A phenylalanine at the end of a helix is the landmark of this site on a bacterial NADH dehydrogenase, and the binder set against it is a nanobody. All structures and outcomes here are computed predictions, untested by experiment.

Target: MSSRFAFLSEAGMDRSSLIKGLQLVQKKEGFISDEAISAVAGHFAMSEAEVEGVVSFYAQFKRNKPGKYQLSVCDGTACHIKGSSLIQEWISMELGIRPGETDTDALFSLETVACLGCCSLAPVMSINGKVFGKLDRKGTIKILKDYRKNG

Starting nanobody: QVQLVESGGGSVQPGGSLRLSCVVSGYTISYSRLGWFRQVPGKGLEWVSGINNIRGGIYYADSVKGRFTISQDNAKNTVYLQMNSLKPEDTAMYYCAAVIWDYSRGGYITYWGKGTQVTVSS

Structure prediction before any mutation:
Amino acid sequence: MSSRFAFLSEAGMDRSSLIKGLQLVQKKEGFISDEAISAVAGHFAMSEAEVEGVVSFYAQFKRNKPGKYQLSVCDGTACHIKGSSLIQEWISMELGIRPGETDTDALFSLETVACLGCCSLAPVMSINGKVFGKLDRKGTIKILKDYRKNG
Amino acid sequence: QVQLVESGGGSVQPGGSLRLSCVVSGYTISYSRLGWFRQVPGKGLEWVSGINNIRGGIYYADSVKGRFTISQDNAKNTVYLQMNSLKPEDTAMYYCAAVIWDYSRGGYITYWGKGTQVTVSS
Repeated sequence: MSSRFAFLSEAGMDRSSLIKGLQLVQKKEGFISDEAISAVAGHFAMSEAEVEGVVSFYAQFKRNKPGKYQLSVCDGTACHIKGSSLIQEWISMELGIRPGETDTDALFSLETVACLGCCSLAPVMSINGKVFGKLDRKGTIKILKDYRKNG
Repeated sequence: QVQLVESGGGSVQPGGSLRLSCVVSGYTISYSRLGWFRQVPGKGLEWVSGINNIRGGIYYADSVKGRFTISQDNAKNTVYLQMNSLKPEDTAMYYCAAVIWDYSRGGYITYWGKGTQVTVSS
């Protein structure tokens, strides 16, 4: 643990540098692991809960190792009424992952978001920012298989 | 568009209480990450507390844990910060913030209120 996160000294020791330290972790490792939370908390003399709270607020920090394709599925009330939970289920079954996880090949990461801002197109998902709307099971699976094939 | 308006600040003596409110318009708070931040003149912005409505969780800075309580009222689209046992070092401008997906830009954007002053003087 100590050698893996030794670079935290580059941010300094003052807790005012917490964001800088987290940015270094994000840059070096691509996400903020449980081990990184512990290391950052120790380095800045903070509780893990406070570090987690900061990481949870800022969108730039990812708690899970990113896959090549980042899937976002809307979990808002409007999208839920139009079947967003079914979309998550179809994606989870096809990829073998839950929201917040990355598949074993590090190809897809899945997260739920409150709203993609296009509820009129619901059910929706985005892959690396590209939006796919009015999804059904067949179309969702086909899109995922197309992305997996391209690889 | 998205607008955050804080209220409830003021002056109190040490040990007193205040309740801050942040009314959000243009976006439903149940679909966002919400936070309270504060800034003391001459110092950087300090994260105080947050609610992550996406993955779940309520969090507090160590300096306020046990004294402050963050909450939300989804019907009023409002976030609160109940501040008890206030200390002179809690004196700051308090800002409400929300992290919201901006569809036109394809990314998350943080929206900030204008702030509300809290002064704790002995």

Numbering runs sequentially along each chain, without an antibody scheme. Initially, the binder's Arg33, Phe37, Ala97 and Val99 surround that phenylalanine, the target's Phe57. Binder residues Trp47 and Tyr59 lie along the helix, while Tyr31 reaches the target's Gly76 and Thr77.

Each design edits the best nanobody so far, called the reference, and its edits carry forward only if it comes out ahead.

## Design 1

Serine 30 to leucine in CDR1 and valine 99 to glutamine in CDR3 are together predicted to be helpful, making this the reference. Position 30 has no steady contact either way. The longer Gln99 keeps the target's Phe57 and adds Tyr58, which the binder's Phe37 loses. That reach may explain the gain, though neither edit is isolated.

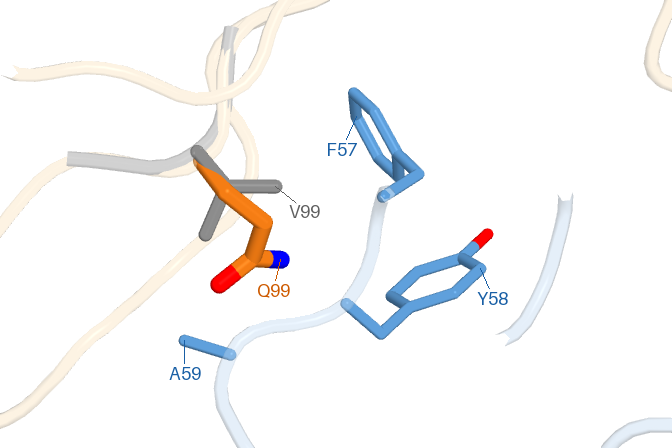
Valine 99 to glutamine beside the target's Phe57, Tyr58 and Ala59, with the old side chain gray, the new one orange and the target blue. Dashes in these pictures mark polar contacts in a single prediction; only those that persist from model to model count as bonds in the text.

## Design 2

With asparagine 53 to glutamine in CDR2 and glutamine 99 to tryptophan, predicted affinity decreases sharply. The binder can no longer be placed reliably. Asn53 had no steady contact, so suspicion falls on tryptophan, perhaps too bulky beside the target's Phe57 and Tyr58.

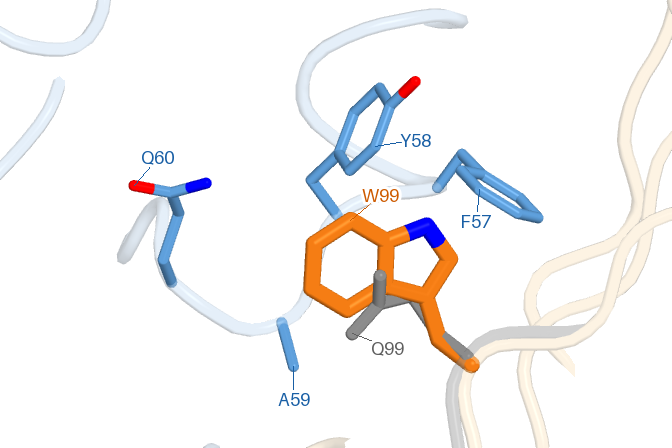
Glutamine 99 to tryptophan, overlaid on the reference pose near the target's Phe57 and Tyr58.

## Design 3

Arginine 33 to tyrosine, tyrosine 59 to arginine and tyrosine 108 to leucine come out far behind in the prediction. No dependable pose emerges. Arg33 had lain against the target's Phe57 and Ala59, hydrogen-bonded to the Ser56 backbone and paired with Glu101, a salt bridge tyrosine cannot make. The binder's Tyr59 had covered the helix and its Tyr108 the target's Ala59, so any of the three could matter.

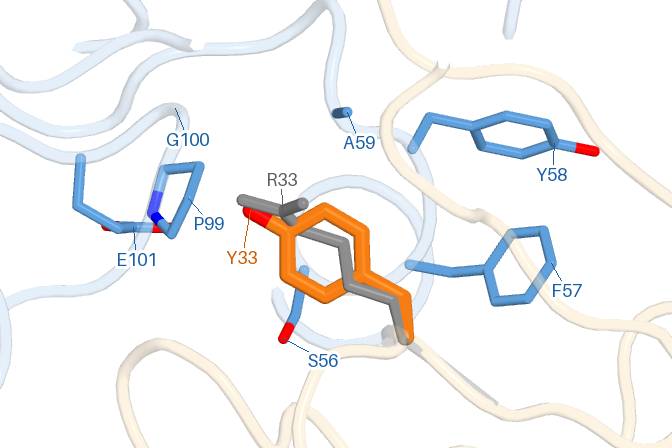
Arginine 33 to tyrosine, overlaid on the reference pose near the target's Ser56, Phe57 and Glu101.

## Design 4

Glycine 35 to methionine, asparagine 53 to glycine and isoleucine 54 to leucine are predicted to weaken binding greatly. The pose becomes uncertain. Ile54 had rested on the target's Arg98 and Glu101, while Gly35 grazed Phe57, where a methionine may find no room.

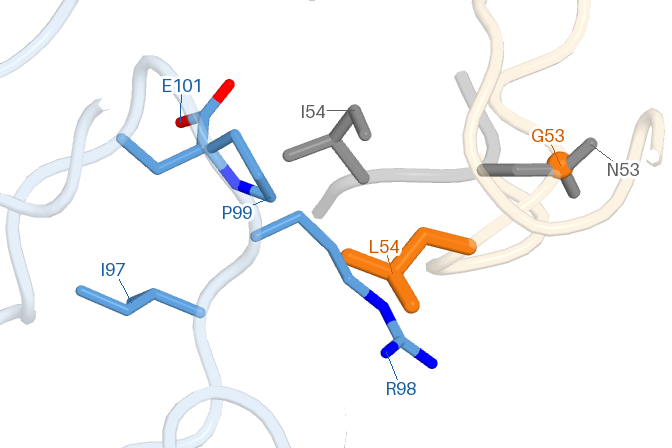
Isoleucine 54 to leucine and asparagine 53 to glycine, overlaid on the reference pose near the target's Arg98 and Glu101.

## Design 5

Threonine 110 to glycine, alone in CDR3, is predicted to be harmful. Threonine had leaned on the target's Phe57, and without it the binder finds no convincing placement. Glycine probably both removes that packing and loosens the backbone.

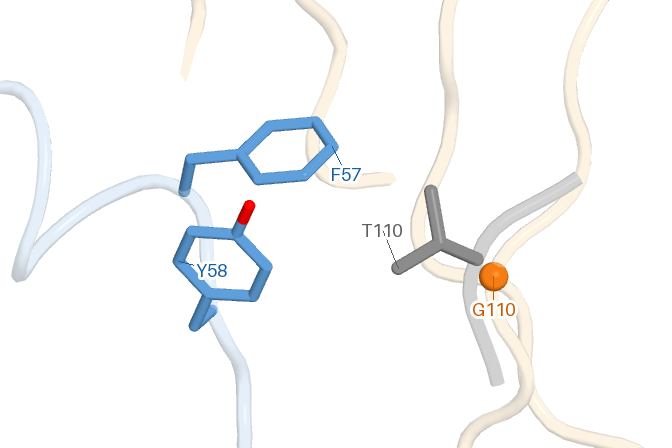
Threonine 110 to glycine, overlaid on the reference pose beside the target's Phe57 and Tyr58.

## Design 6

The modelled interaction gets stronger with tryptophan 101 to tyrosine, tyrosine 103 to methionine and tyrosine 108 to aspartate, all in CDR3 and all kept. The binder shifts. Position 101 gives up the target's Thr112 to Ala114 for a light touch on Cys115, position 103 moves from Gly76 to Leu116, and position 108 stays on Ala59. The binder's Tyr27, Tyr31 and Phe37 gain contacts, so the smaller side chains may allow better seating overall.

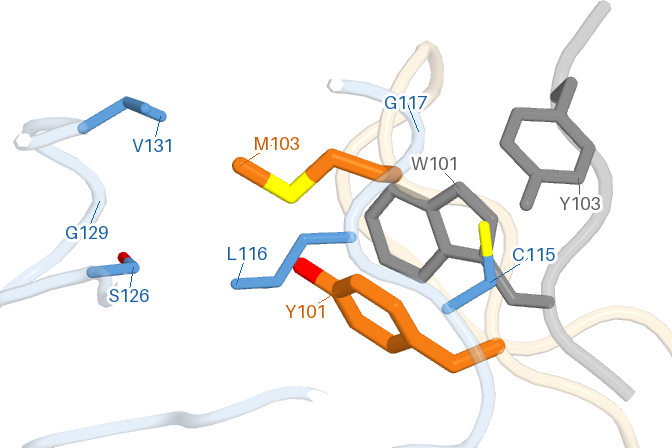
Tyrosine 103 to methionine and tryptophan 101 to tyrosine near the target's Cys115 and Leu116.

## Design 7

Threonine 110 to isoleucine increases predicted affinity and joins the reference. Isoleucine covers the target's Tyr58 as well as Phe57, outweighing contacts lost by the binder's Tyr31, Gln99 and Met103. Taken with the glycine result, this suggests that the aromatic pair rewards a substantial nonpolar neighbour.

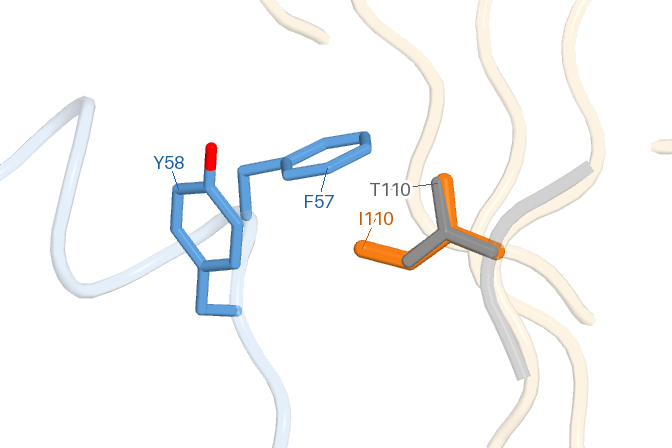
Threonine 110 to isoleucine against the target's Phe57 and Tyr58.

## Design 8

Tyrosine 27 to serine, alanine 98 to isoleucine and isoleucine 100 to glycine come out ahead in the prediction and carry forward. None of the old residues had a firm contact in the reference. Now Ser27 and Ile98 both press on the target's Leu116, and Gly100 brushes it and Ala114. The binder's Arg33 loses its bond to the target's Ser56, but enclosing the greasy leucine plausibly compensates.

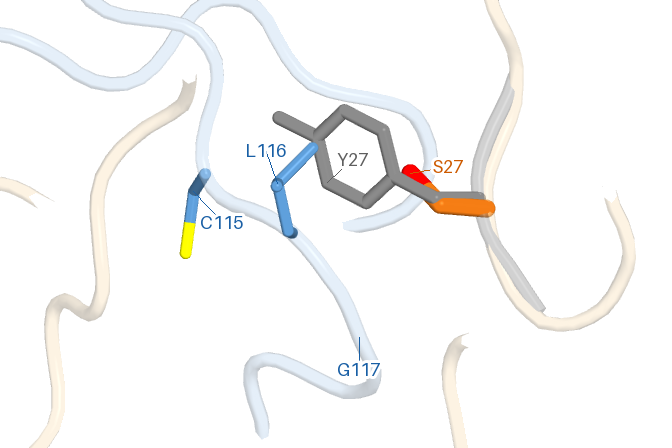
Tyrosine 27 to serine beside the target's Cys115, Leu116 and Gly117.

## Design 9

Predicted affinity decreases with tyrosine 59 to tryptophan, isoleucine 98 to histidine and isoleucine 110 to valine. Trp59 and Val110 keep their predecessors' partners. The more polar His98, however, leaves the target's Leu116, and as the pose shifts the binder's Val2 and Ser27 leave it too. Uncovering that leucine is the likeliest cost.

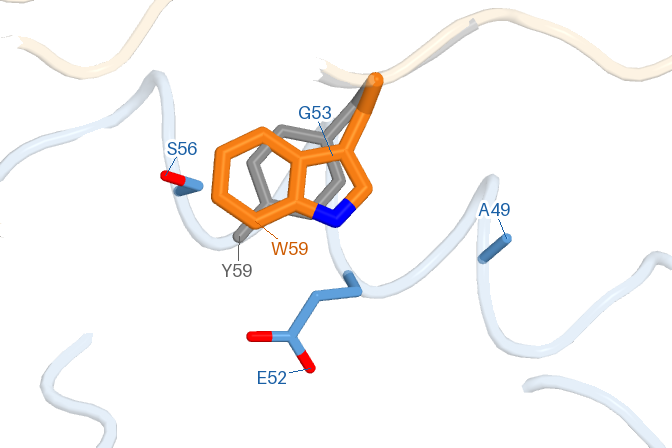
Tyrosine 59 to tryptophan along the target's Glu52, Gly53 and Ser56.

## Design 10

Threonine 28 to serine, serine 32 to alanine and asparagine 52 to glycine are predicted to strengthen binding, giving a new reference. Position 28 lets go of the target's Thr77, position 52 surrenders its hydrogen bonds to Ser56, and the binder's Ser28 and Ala32 only skim Leu116. Its Ser27, though, gains a hydrogen bond to the target's Gly117 backbone. Trimming these side chains may let CDR1 settle closer.

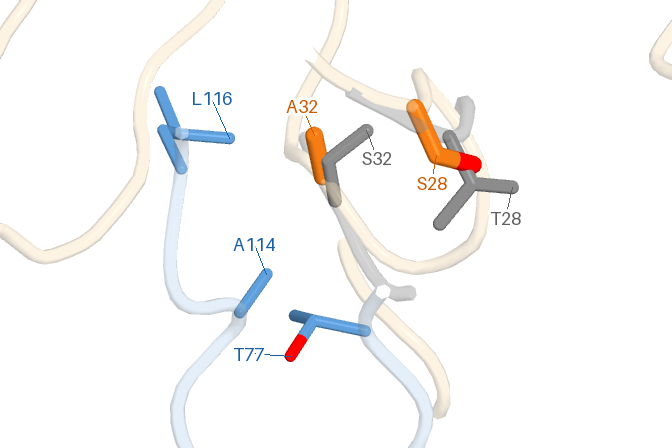
Threonine 28 to serine and serine 32 to alanine near the target's Thr77, Ala114 and Leu116.

## Design 11

The modelled interaction gets much weaker with arginine 33 to serine, glycine 35 to glutamine and arginine 55 to leucine. No pose is trustworthy. Arg55 had no steady partner, but Arg33 had spanned the target's Phe57 and Ala59 and bonded to the Tyr58 backbone. Serine is probably too short for that, and Gln35 may crowd the target's Phe57.

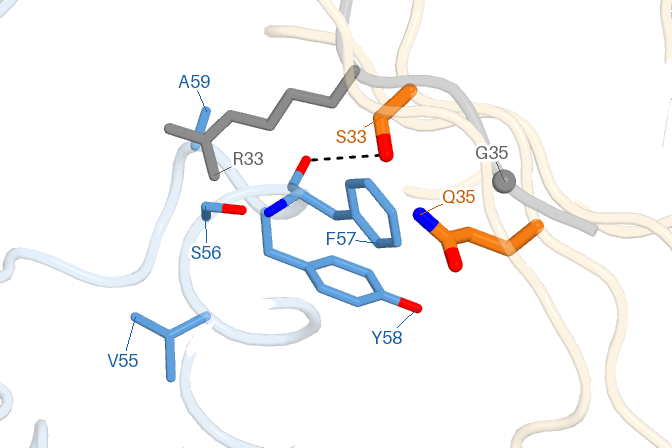
Arginine 33 to serine and glycine 35 to glutamine near the target's Phe57, Tyr58 and Ala59.

## Design 12

Leucine 34 to tyrosine, glycine 52 to aspartate and isoleucine 54 to tyrosine come out behind in the prediction. Position 34 still only grazes the target's Phe57, while Asp52 gains packing on Ser56 and Tyr54 hydrogen-bonds to Thr112. These additions apparently fail to repay the losses: the binder's Tyr31 leaves the target's Gly76, and Arg33 loses its backbone bond.

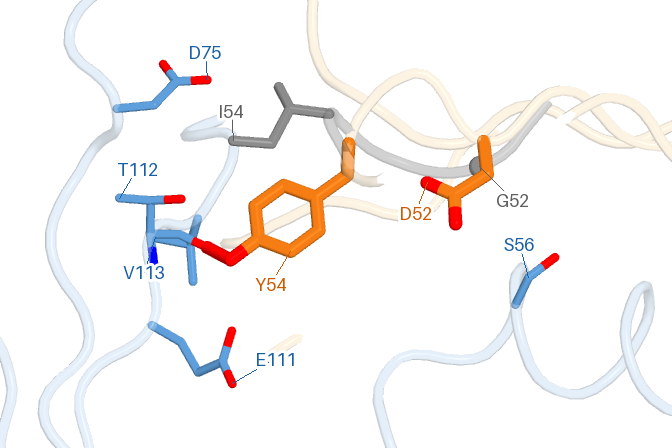
Isoleucine 54 to tyrosine and glycine 52 to aspartate near the target's Thr112 and Ser56.

## Design 13

Tyrosine 101 to glutamine with arginine 105 to glutamine is predicted to be harmful. By now the reference's Tyr101 forms backbone hydrogen bonds with the target's Ala114 and Leu116. Glutamine preserves these and the Val113 contact, but loses the packing on Ser72 and the bond to Ser126. Arg105 had only fleeting contacts, so the missing phenol ring seems the larger loss.

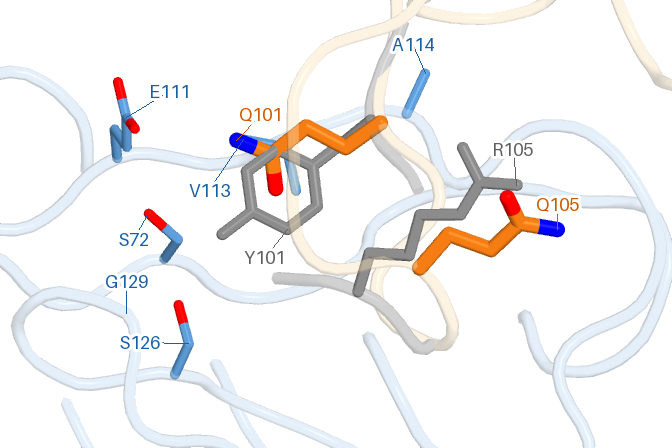
Tyrosine 101 to glutamine and arginine 105 to glutamine near the target's Ser72, Val113, Ser126 and Gly129.

## Design 14

Arginine 33 to methionine and isoleucine 98 to threonine are predicted to weaken binding severely. The binder's placement is again unresolved. Methionine cannot donate arginine's hydrogen bond to the target's Tyr58 backbone, and threonine offers Leu116 less nonpolar surface, so both parts of the site may suffer.

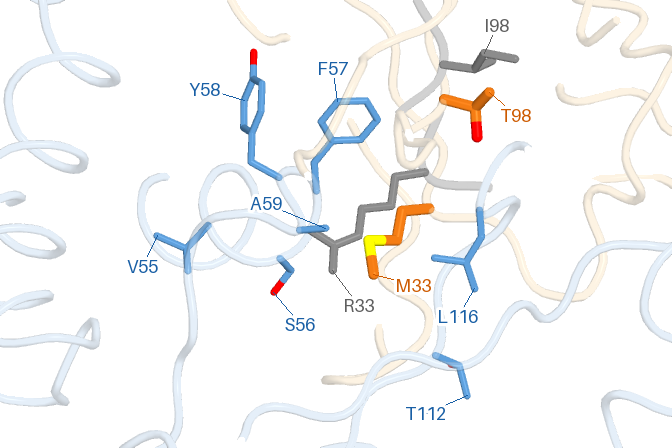
Arginine 33 to methionine and isoleucine 98 to threonine near the target's Phe57, Tyr58 and Leu116.

## Design 15

Leucine 30 to serine, isoleucine 98 to alanine and glycine 100 to isoleucine restore three starting residues, and predicted affinity decreases steeply. Position 30 remains without a partner. The pose shifts, positions 98 and 100 lose the target's Leu116, and the binder's Ser27 loses both it and Gly117. This supports the idea that Ile98 and Gly100 seat the leucine, without separating their roles.

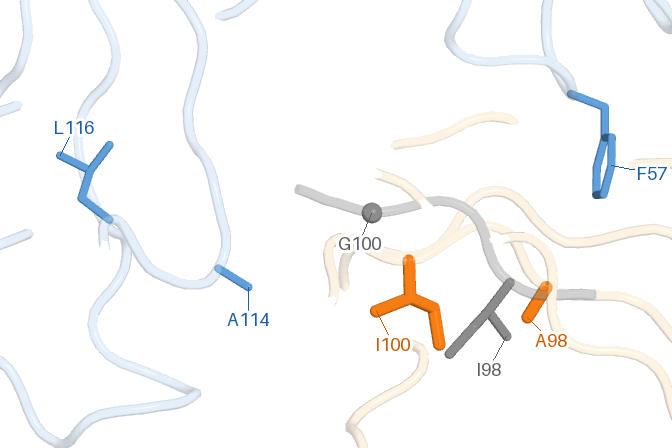
Isoleucine 98 to alanine and glycine 100 to isoleucine near the target's Phe57, Ala114 and Leu116.

## Design 16

Tyrosine 31 to threonine, alanine 97 to aspartate and glycine 100 to phenylalanine fall far behind in the prediction. With no credible pose, the causes are conjectural. Thr31 may not reach the target's Asp75 and Gly76, Asp97 would put a charge against Phe57, and Phe100 could crowd Ala114 and Leu116.

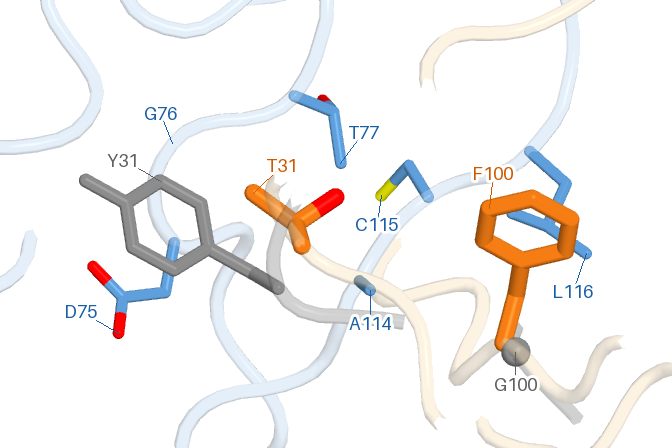
Tyrosine 31 to threonine and glycine 100 to phenylalanine, overlaid on the reference pose near the target's Asp75, Gly76 and Leu116.

## Design 17

With alanine 32 to asparagine, isoleucine 54 to asparagine and glycine 100 to alanine, the modelled interaction gets far weaker. Asn54 still skims the target's Thr112, but Asn32 drops Leu116 and Ala100 has no steady contact. The pose shifts, breaking the backbone bonds made by the binder's Ser27 and Arg33. Even modest growth near the leucine may unseat the binder.

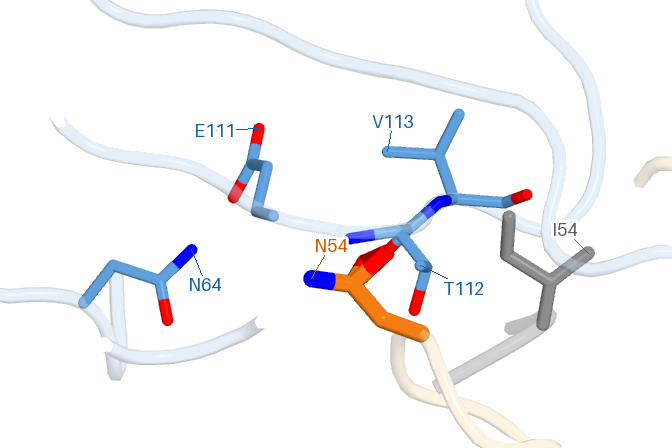
Isoleucine 54 to asparagine near the target's Thr112.

## What the target wants

Design 10 is the overall best, far ahead of the start in the prediction and with a confidently modelled interface.

Final nanobody: QVQLVESGGGSVQPGGSLRLSCVVSGSSILYARLGWFRQVPGKGLEWVSGIGNIRGGIYYADSVKGRFTISQDNAKNTVYLQMNSLKPEDTAMYYCAIQGYDMSRGGDIIYWGKGTQVTVSS

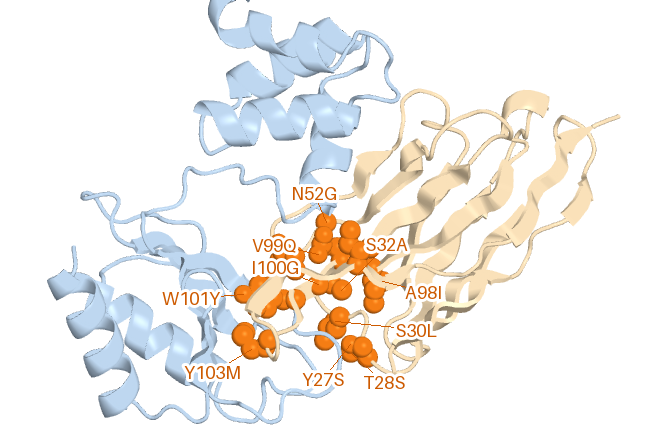
The final complex, with the target pale blue, the binder pale orange and side chains that differ from the start as orange spheres.

The predictions favor a binder that holds two nonpolar patches. Around the target's Phe57 and Tyr58, they favor isoleucine at binder position 110, the only substitution shown to help on its own, alongside Phe37, Ala97 and Gln99. Arg33 adds a long side chain ending in a hydrogen-bond donor; every design replacing it falls far behind, though always with other edits.

Around the target's Leu116, they favor the binder's nonpolar Ile98, with small residues at 27, 32 and 100. Its Tyr101 supplies a ring and a hydroxyl against the neighbouring strands, while Tyr31 covers the target's Asp75 and Gly76. Binder residues Trp47, Tyr59 and Asp62 hold the helical region throughout from start to final design, although their individual worth is unestablished.

The predictions argue against bulk at binder positions 35 and 100, tryptophan at 99, charge at 97, glycine at 110 and small or polar residues at 98. Most of these warnings come from combined edits. New peripheral hydrogen bonds also appear to be a poor bargain when they disturb the contacts already in place.